Researcher: The target is the ferrous iron transporter FeoA-like domain-containing protein from a Planctomycetota bacterium: MSPSEPSLATLALNHRGIVREVVGNGAAADRLRELGLTRGTSVELLRQAPFGGPMIFSLRGYQLCLRPTEAAKVLVGLSTSPQ

The starting antibody Fv, numbered sequentially along each chain, is: VH: EVQLQESGPSLVKPSQTLSLTCSVTGDSVTRDQYSWIRKFPGNKLEYMGYINSDGSTYYHPSLKSRISITRDTSKNQHYLQLSSVTTEDTATYYCANNSLNYWGEGTLVTVSA VL: DIVLTQSPATLSVTPGDSVSLSCRASQSISTFLHWYQQKSHESPRLLIKYAKRSASGIPSRFSGSGSGTDFTLSINSVETEDFGMYFCQQDYYLPETFGGGTKLEIK

The predicted pose of the binder on its target:
């Protein structure tokens, strides 16, 4: 199996990711983009419910609840390289 | 299908401001991120920066004091301005979309006295 | 900034040969490595995203592999239309950066 790309679903609690892409071209992906998950958006994981439950993110001054399967569609990178 | 086309002067004098336009067809400039990339003589590519769907921008740190990327949503265009140019800014300038799978044809800009 | 080092700088081959192009990152960029082709007088053309995902319409003879710091673009049975420049690019860290390129040329 290939390693998974880093996504919102792999973000550690209280860590930030910078959105690079929302994967897919269907209505679900379009809705994620409409919610503000666009390239360059900083997103922080605030909470993760146990047993694969919902994840609560902070972005653009509000909170967003995503299931892990939705969060996995949002690929993230980092803002600056470590020195 | 998204199409992009760069336009602007091909010759700019040192110390002036280089101004280029990217015209977008097949999508709205408010629906995607659009980027400027340049290719120097010798085939070196440099990612200059982007403008997001919401109008926010990112600029390469080495250019941050001299670069501006803006847009006009009514004309479906975005723009590059690079101030205080030198001969080292001579390059082919491209615009591209978010995933870098649609590129303009590129426009060669020569900076010469 | 992340430095991407491409090797070799030039690769001289006969059509029909299979080749591998290397891109090495100065630190881990996970799988956020993308490959582009640029022929003379043309714009760059996306070949591979995220190390191994072919872009739409790209011939199956192009494939990518790797993660972390070491990435490879493979071309099985090079065709005459494949000669030109190949660039890698990363967008895991800002600023986004490109490699110096590999020139694929006819032997």
């Amino acid at each position: 199996m290939s390693p998974s790309e880093p996504s919102l679903a792999t973000l550690a609690l209280n860590h930030r990711g910078i959105v690079r892409e929302v994967v897919g071209n269907g209505a679900a992906a379009d809705r994620l983009r409409e919610l503000g998950l666009t390239r360059g958006t900083s997103v922080e994981l605030l909470r993760q419910a146990p047993f694969g439950g919902p994840m609560i993110f902070s972005l653009r001054g509000y909170q967003l609840c995503l299931r892990p399967t939705e969060a996995a569609k949002v690929l993230v990178g980092l803002s600056t390289s470590p020195q | 299908e998204v199409q992009l086309q760069e336009s602007g002067p091909s010759l700019v004098k040192p110390s002036q401001t280089l101004s280029l336009t990217c015209s977008v067809t097949g999508d709205s400039v408010t629906r995607d991120q659009y980027s400027w990339i340049r290719k120097f003589p010798g085939n070196k590519l440099e990612y200059m920066g982007y403008i997001n769907s919401d109008g926010s921008t990112y600029y390469h740190p080495s250019l941050k004091s001299r670069i501006s990327i803006t847009r006009d949503t009514s004309k479906n265009q975005h723009y590059l301005q690079l101030s205080s140019v030198t001969t080292e800014d001579t390059a082919t300038y491209y615009c591209a979309n978010n995933s870098l799978n649609y590129w303009g044809e590129g426009t060669l800009v020569t900076v010469s006295a | 900034d992340i430095v991407l080092t491409q090797s070799p700088a030039t690769l001289s081959v006969t059509p029909g040969d299979s080749v591998s192009l290397s891109c090495r990152a100065s630190q881990s960029i996970s799988t956020f490595l993308h490959w582009y082709q640029q022929k003379s007088h043309e714009s760059p053309r996306l070949l591979i995203k995220y190390a191994k995902r072919s872009a739409s319409g790209i011939p199956s003879r192009f494939s990518g592999s790797g993660s972390g710091t070491d990435f490879t673009l493979s071309i099985n049975s090079v065709e005459t239309e494949d000669f030109g420049m190949y660039f890698c690019q990363q967008d895991y860290y800002l600023p986004e950066t490109f490699g110096g390129g590999t020139k694929l040329e006819i032997k």

Modeller: Every structure and outcome here comes from computational prediction, with nothing measured in a lab.

Researcher: If I introduce heavy-chain Q33E/light-chain L94E, does predicted binding go down?

Modeller: No, it goes up, making this the current lead. In CDR-L3, Leu94 rests against target Arg20; Glu94 keeps that contact and adds a salt bridge. In CDR-H1, Glu33 loses the hydrogen bond and packing that Gln33 has with target Arg39. The new charge pair plausibly drives the gain, though the edits aren't separated.

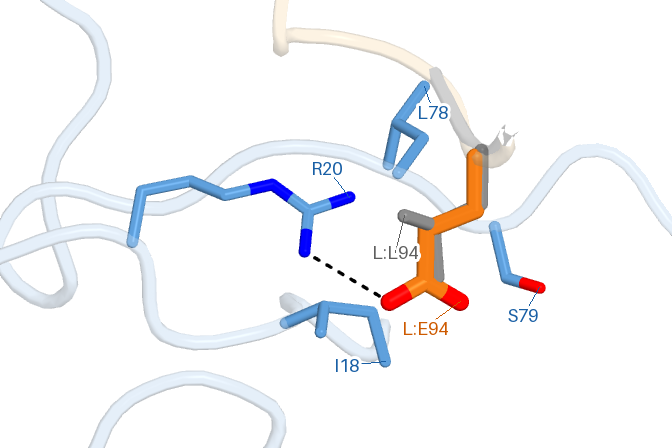
Light-chain L94E, with the old side chain gray, the new one orange, and target Ile18, Arg20, Leu78 and Ser79 blue. Throughout, dashed lines are the polar contacts of just the one model drawn; the description keeps to bonds found in a majority of the models.

Researcher: Does light-chain S30D do anything to binding at all?

Modeller: Yes, it weakens predicted binding, so Ser30 stays. Either residue at this CDR-L1 position touches target Pro6, so the contacts don't explain it. Repulsion from nearby target Glu5 is one possibility.

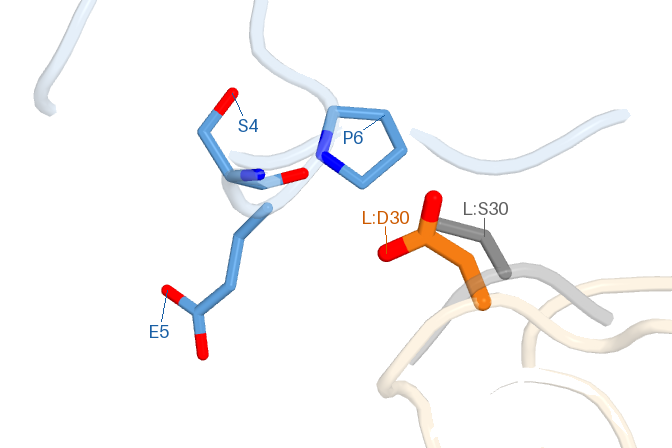
Light-chain S30D beside target Ser4, Glu5 and Pro6.

Researcher: Say we engineer in light-chain Y50R/Y93A. Gain, loss, or no real change?

Modeller: No real change is predicted, and the current lead stands. In CDR-L2, Tyr50 lies against target Glu5, Glu21 and Leu75; Arg50 forms salt bridges with both acids and still reaches the leucine. In CDR-L3, Ala93 gives up most of Tyr93's contact with target Leu78 and Thr80. A gain and a loss may cancel.

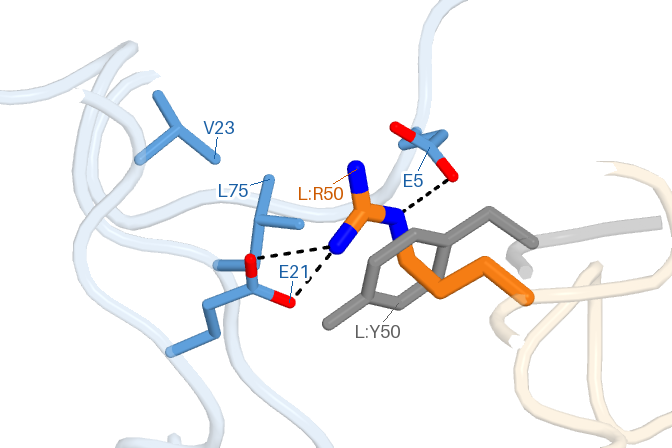
Light-chain Y50R with target Glu5, Glu21, Val23 and Leu75.

Researcher: Does light-chain Y50M/Y92E make it bind better?

Modeller: No, it is predicted to bind far worse, and is set aside. The variant can't be placed reliably, so its contacts are unknown. In the current lead, Tyr92 of CDR-L3 covers target Pro6, Gly77 and Leu78. A carboxylate probably suits that nonpolar patch poorly, though losing the light-chain Tyr50 ring may also matter.

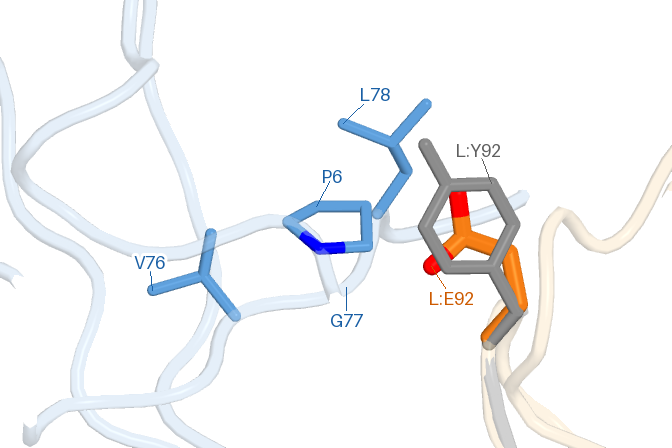
Light-chain Y92E laid onto the earlier design's pose, near target Pro6, Val76, Gly77 and Leu78.

Researcher: Before I order light-chain R53T/E94Q, does it hurt binding?

Modeller: Yes, modelled binding suffers badly, so neither edit is kept. No trustworthy pose emerges. The edits remove the charges behind two salt bridges: CDR-L2 Arg53 to target Glu5, and CDR-L3 Glu94 to target Arg20. Neutral polar side chains apparently can't replace both at once.

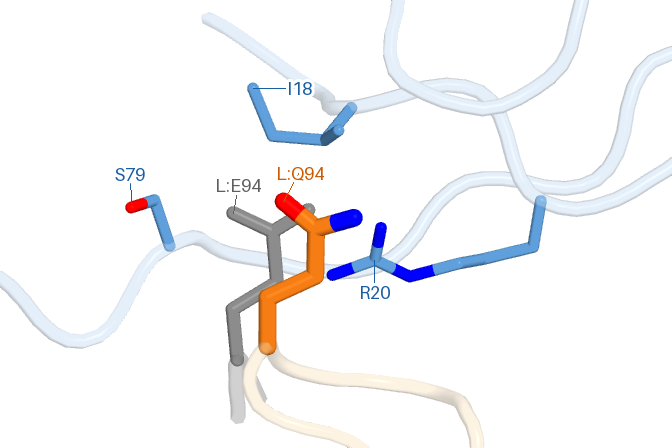
Light-chain E94Q laid onto the earlier design's pose, near target Ile18, Arg20 and Ser79.

Researcher: Is the effect of heavy-chain S53R/D54G on affinity positive, negative, or null?

Modeller: Null in the prediction, so the current lead stays. In CDR-H2, Ser53 only grazes target Thr38, while Arg53 lies against it and target Arg33, bringing like charges together. Gly54 loses Asp54's salt bridge to target Arg60, and light-chain Asp91 loses its bridge to target Arg39. The added packing may offset those costs.

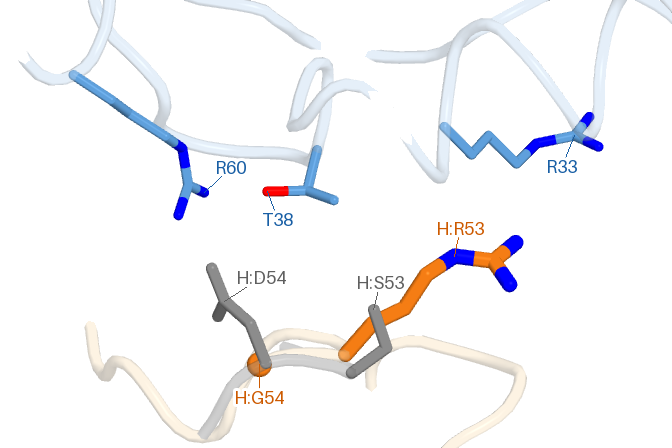
Heavy-chain S53R/D54G with target Arg33, Thr38 and Arg60.

Researcher: If I introduce light-chain D91G/Y92W, does binding go down?

Modeller: Yes, predicted binding drops, and the pair is left out. In CDR-L3, Trp92 covers the same patch as tyrosine. Gly91 keeps a backbone hydrogen bond to target Arg20 but lacks Asp91's salt bridge to target Arg39. That loss, or a looser loop, may be responsible, but neither edit is isolated.

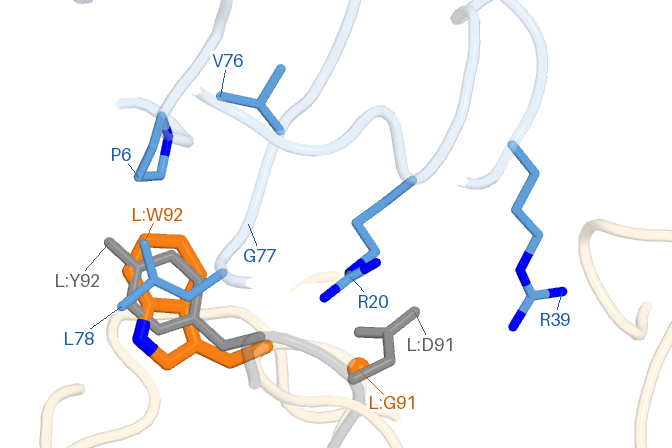
Light-chain D91G/Y92W with target Pro6, Arg20, Arg39 and Leu78.

Researcher: Does heavy-chain Y50L do anything to binding?

Modeller: Not really, it is predicted to be neutral and isn't adopted. This CDR-H2 tyrosine rests on target Gly40, whereas leucine just brushes target Arg39. The ring's contact seems to contribute little.

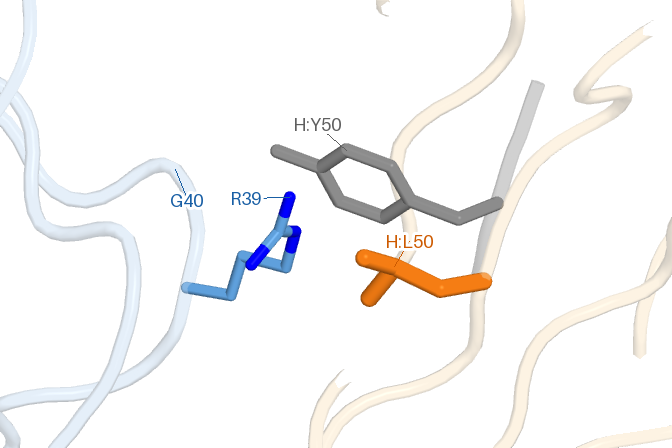
Heavy-chain Y50L beside target Arg39 and Gly40.

Researcher: Say we make heavy-chain N52D/light-chain Y50D. Gain, loss, or no real change?

Modeller: A large predicted loss, so the current lead holds. There is no dependable pose to inspect. Light-chain Asp50 would put negative charge beside target Glu5 and Glu21 and remove the ring against target Leu75, a likely mismatch. Changing CDR-H2 Asn52, which hydrogen-bonds to the backbone of target Arg39, could contribute too.

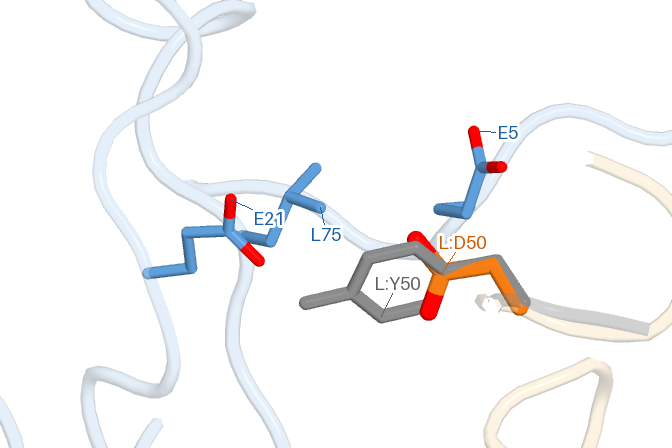
Light-chain Y50D laid onto the earlier design's pose, near target Glu5, Glu21 and Leu75.

Researcher: Does heavy-chain E33Q/light-chain Y50F make it bind better?

Modeller: Yes, computed binding goes up, and this becomes the current lead. Restored heavy-chain Gln33 regains its hydrogen bond and packing with target Arg39, where glutamate has no lasting contact. Light-chain Phe50 loses the hydrogen bond to target Glu21 but still lies against it and target Leu75, suggesting the hydroxyl is dispensable. Light-chain Thr31 also gains a hydrogen bond to target Glu5. Either edit could carry the gain.

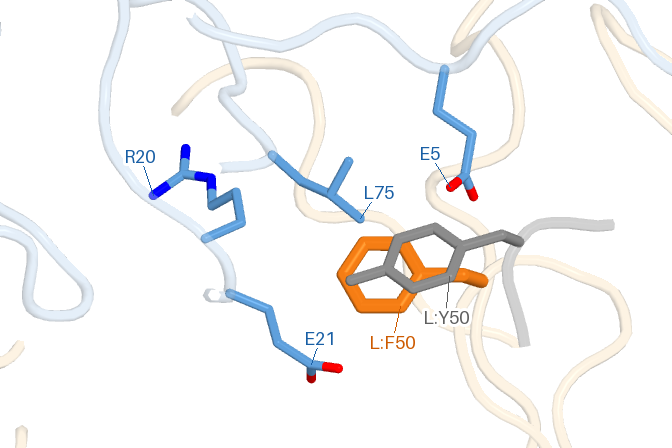
Light-chain Y50F with target Glu5, Arg20, Glu21 and Leu75.

Researcher: Before heavy-chain D54E goes on the order sheet, does it hurt binding?

Modeller: No, it is predicted to help, and joins the current lead. Both acids touch target Arg60 and form a salt bridge with it. That arginine swaps a hydrogen bond from heavy-chain Ser56 for one from Ser53, while heavy-chain Gln33 loses its bond to target Arg39. Glutamate's extra reach may allow a more comfortable pairing.

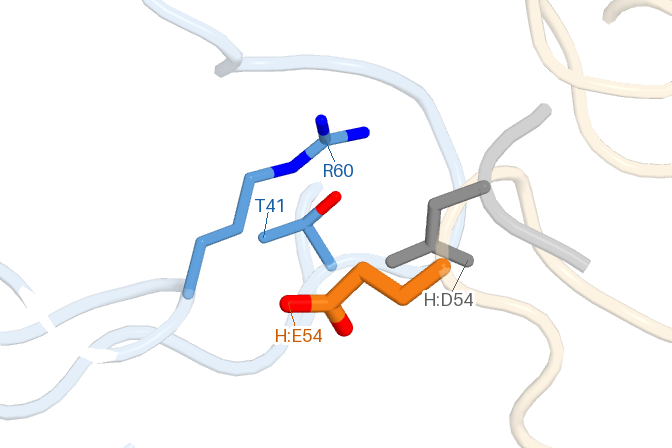
Heavy-chain D54E beside target Thr41 and Arg60.

Researcher: Is the effect of light-chain K49R/Y92E on predicted affinity positive, negative, or null?

Modeller: Strongly negative, so both are discarded. The variant has no reliable placement. Framework Lys49 pairs with target Glu21, and arginine preserves the charge, so suspicion falls on replacing the light-chain Tyr92 ring with an acid. Y92E now features in two large losses, though never alone.

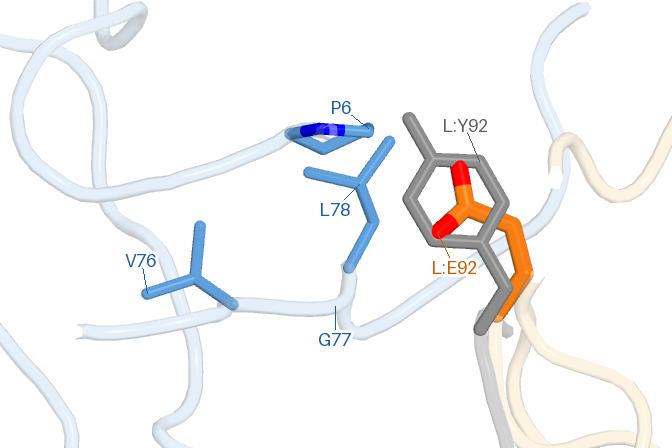
Light-chain Y92E overlaid on the earlier design's pose, with target Pro6, Val76, Gly77 and Leu78.

Researcher: If I introduce heavy-chain N101G, does binding go down?

Modeller: No, predicted binding rises, and the current lead takes the edit. Neither residue at this CDR-H3 position steadily touches the target. Elsewhere, light-chain Glu94 gains a backbone hydrogen bond to target Thr80, and heavy-chain Ser99 loses a hydrogen bond to target Arg39. That exchange doesn't clearly explain the gain; glycine may let the loop settle differently.

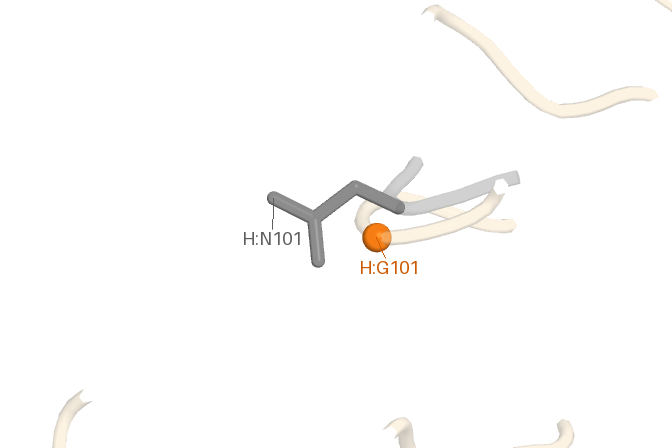
Heavy-chain N101G, with no target residue close enough to draw.

Researcher: Does heavy-chain E54K/light-chain D91N do anything to binding?

Modeller: Yes, it greatly weakens modelled binding and isn't kept. Heavy-chain Lys54 abandons the salt bridge to target Arg60 and hydrogen-bonds to the backbone of target Glu34. Light-chain Asn91 retains the backbone bond to target Arg20 but loses the bridge to target Arg39. Losing both charge pairs probably outweighs the contacts gained elsewhere.

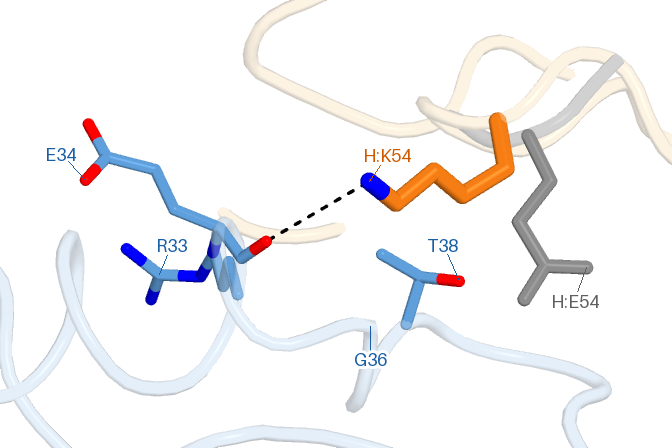
Heavy-chain E54K, with the old binder laid onto the new pose, near target Arg33, Glu34, Gly36 and Thr38.

Researcher: Say we engineer in light-chain E96P. Gain, loss, or no real change?

Modeller: A large predicted loss, so Glu96 stays. This CDR-L3 acid forms a salt bridge with target Arg39, while proline makes no persistent contact. The missing charge is a likely cause, though proline may also distort the loop.

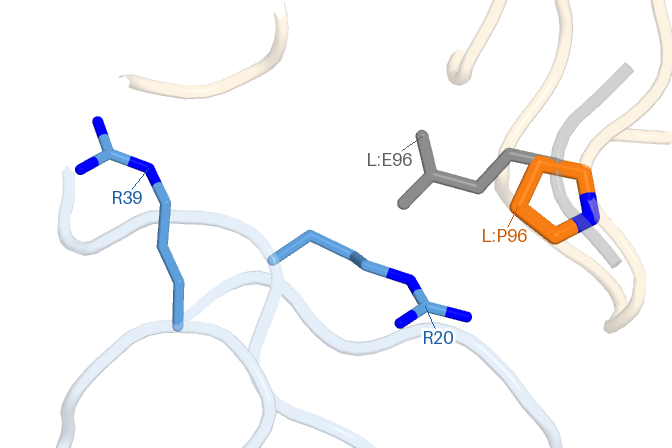
Light-chain E96P with target Arg20 and Arg39.

Researcher: Which design comes out best overall?

Modeller: The one carrying heavy-chain D54E/N101G and light-chain Y50F/L94E. It has a confidently modelled interface and is predicted to bind far better than the start: VH: EVQLQESGPSLVKPSQTLSLTCSVTGDSVTRDQYSWIRKFPGNKLEYMGYINSEGSTYYHPSLKSRISITRDTSKNQHYLQLSSVTTEDTATYYCANNSLGYWGEGTLVTVSA VL: DIVLTQSPATLSVTPGDSVSLSCRASQSISTFLHWYQQKSHESPRLLIKFAKRSASGIPSRFSGSGSGTDFTLSINSVETEDFGMYFCQQDYYEPETFGGGTKLEIK

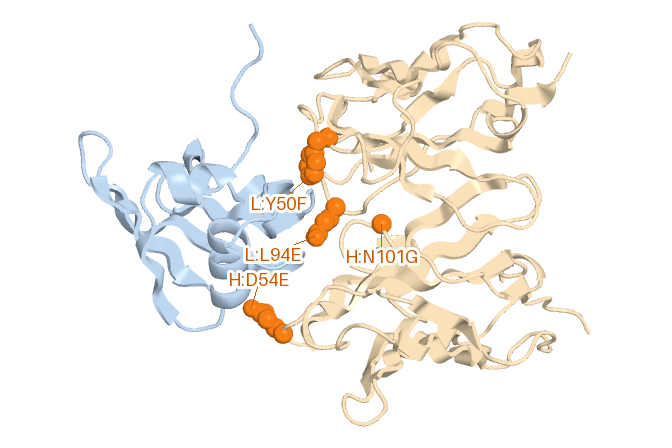
The whole final complex, with the target pale blue, the binder pale orange, and side chains that differ from the start as orange spheres.

Researcher: What does this target want from a binder?

Modeller: The predictions favor acids facing its arginines: light-chain Asp91 and Glu96 at target Arg39, light-chain Glu94 at target Arg20, and heavy-chain Glu54, in preference to aspartate, at target Arg60. Opposite charge alone doesn't ensure contact, since glutamine at heavy-chain 33 engages target Arg39 where glutamate doesn't.

They also favor keeping light-chain Lys49 and Arg53 opposite target Glu21 and Glu5, and light-chain rings Phe32, Phe50 and Tyr92 over the patch formed by target Pro6 and Leu75 through Leu78. Away from the contacts, glycine is preferred to asparagine at heavy-chain 101.

They argue against acids at light-chain 30, 50 or 92, proline at light-chain 96, and removing several paired charges together. Much of that evidence comes from double edits, so individual contributions remain uncertain.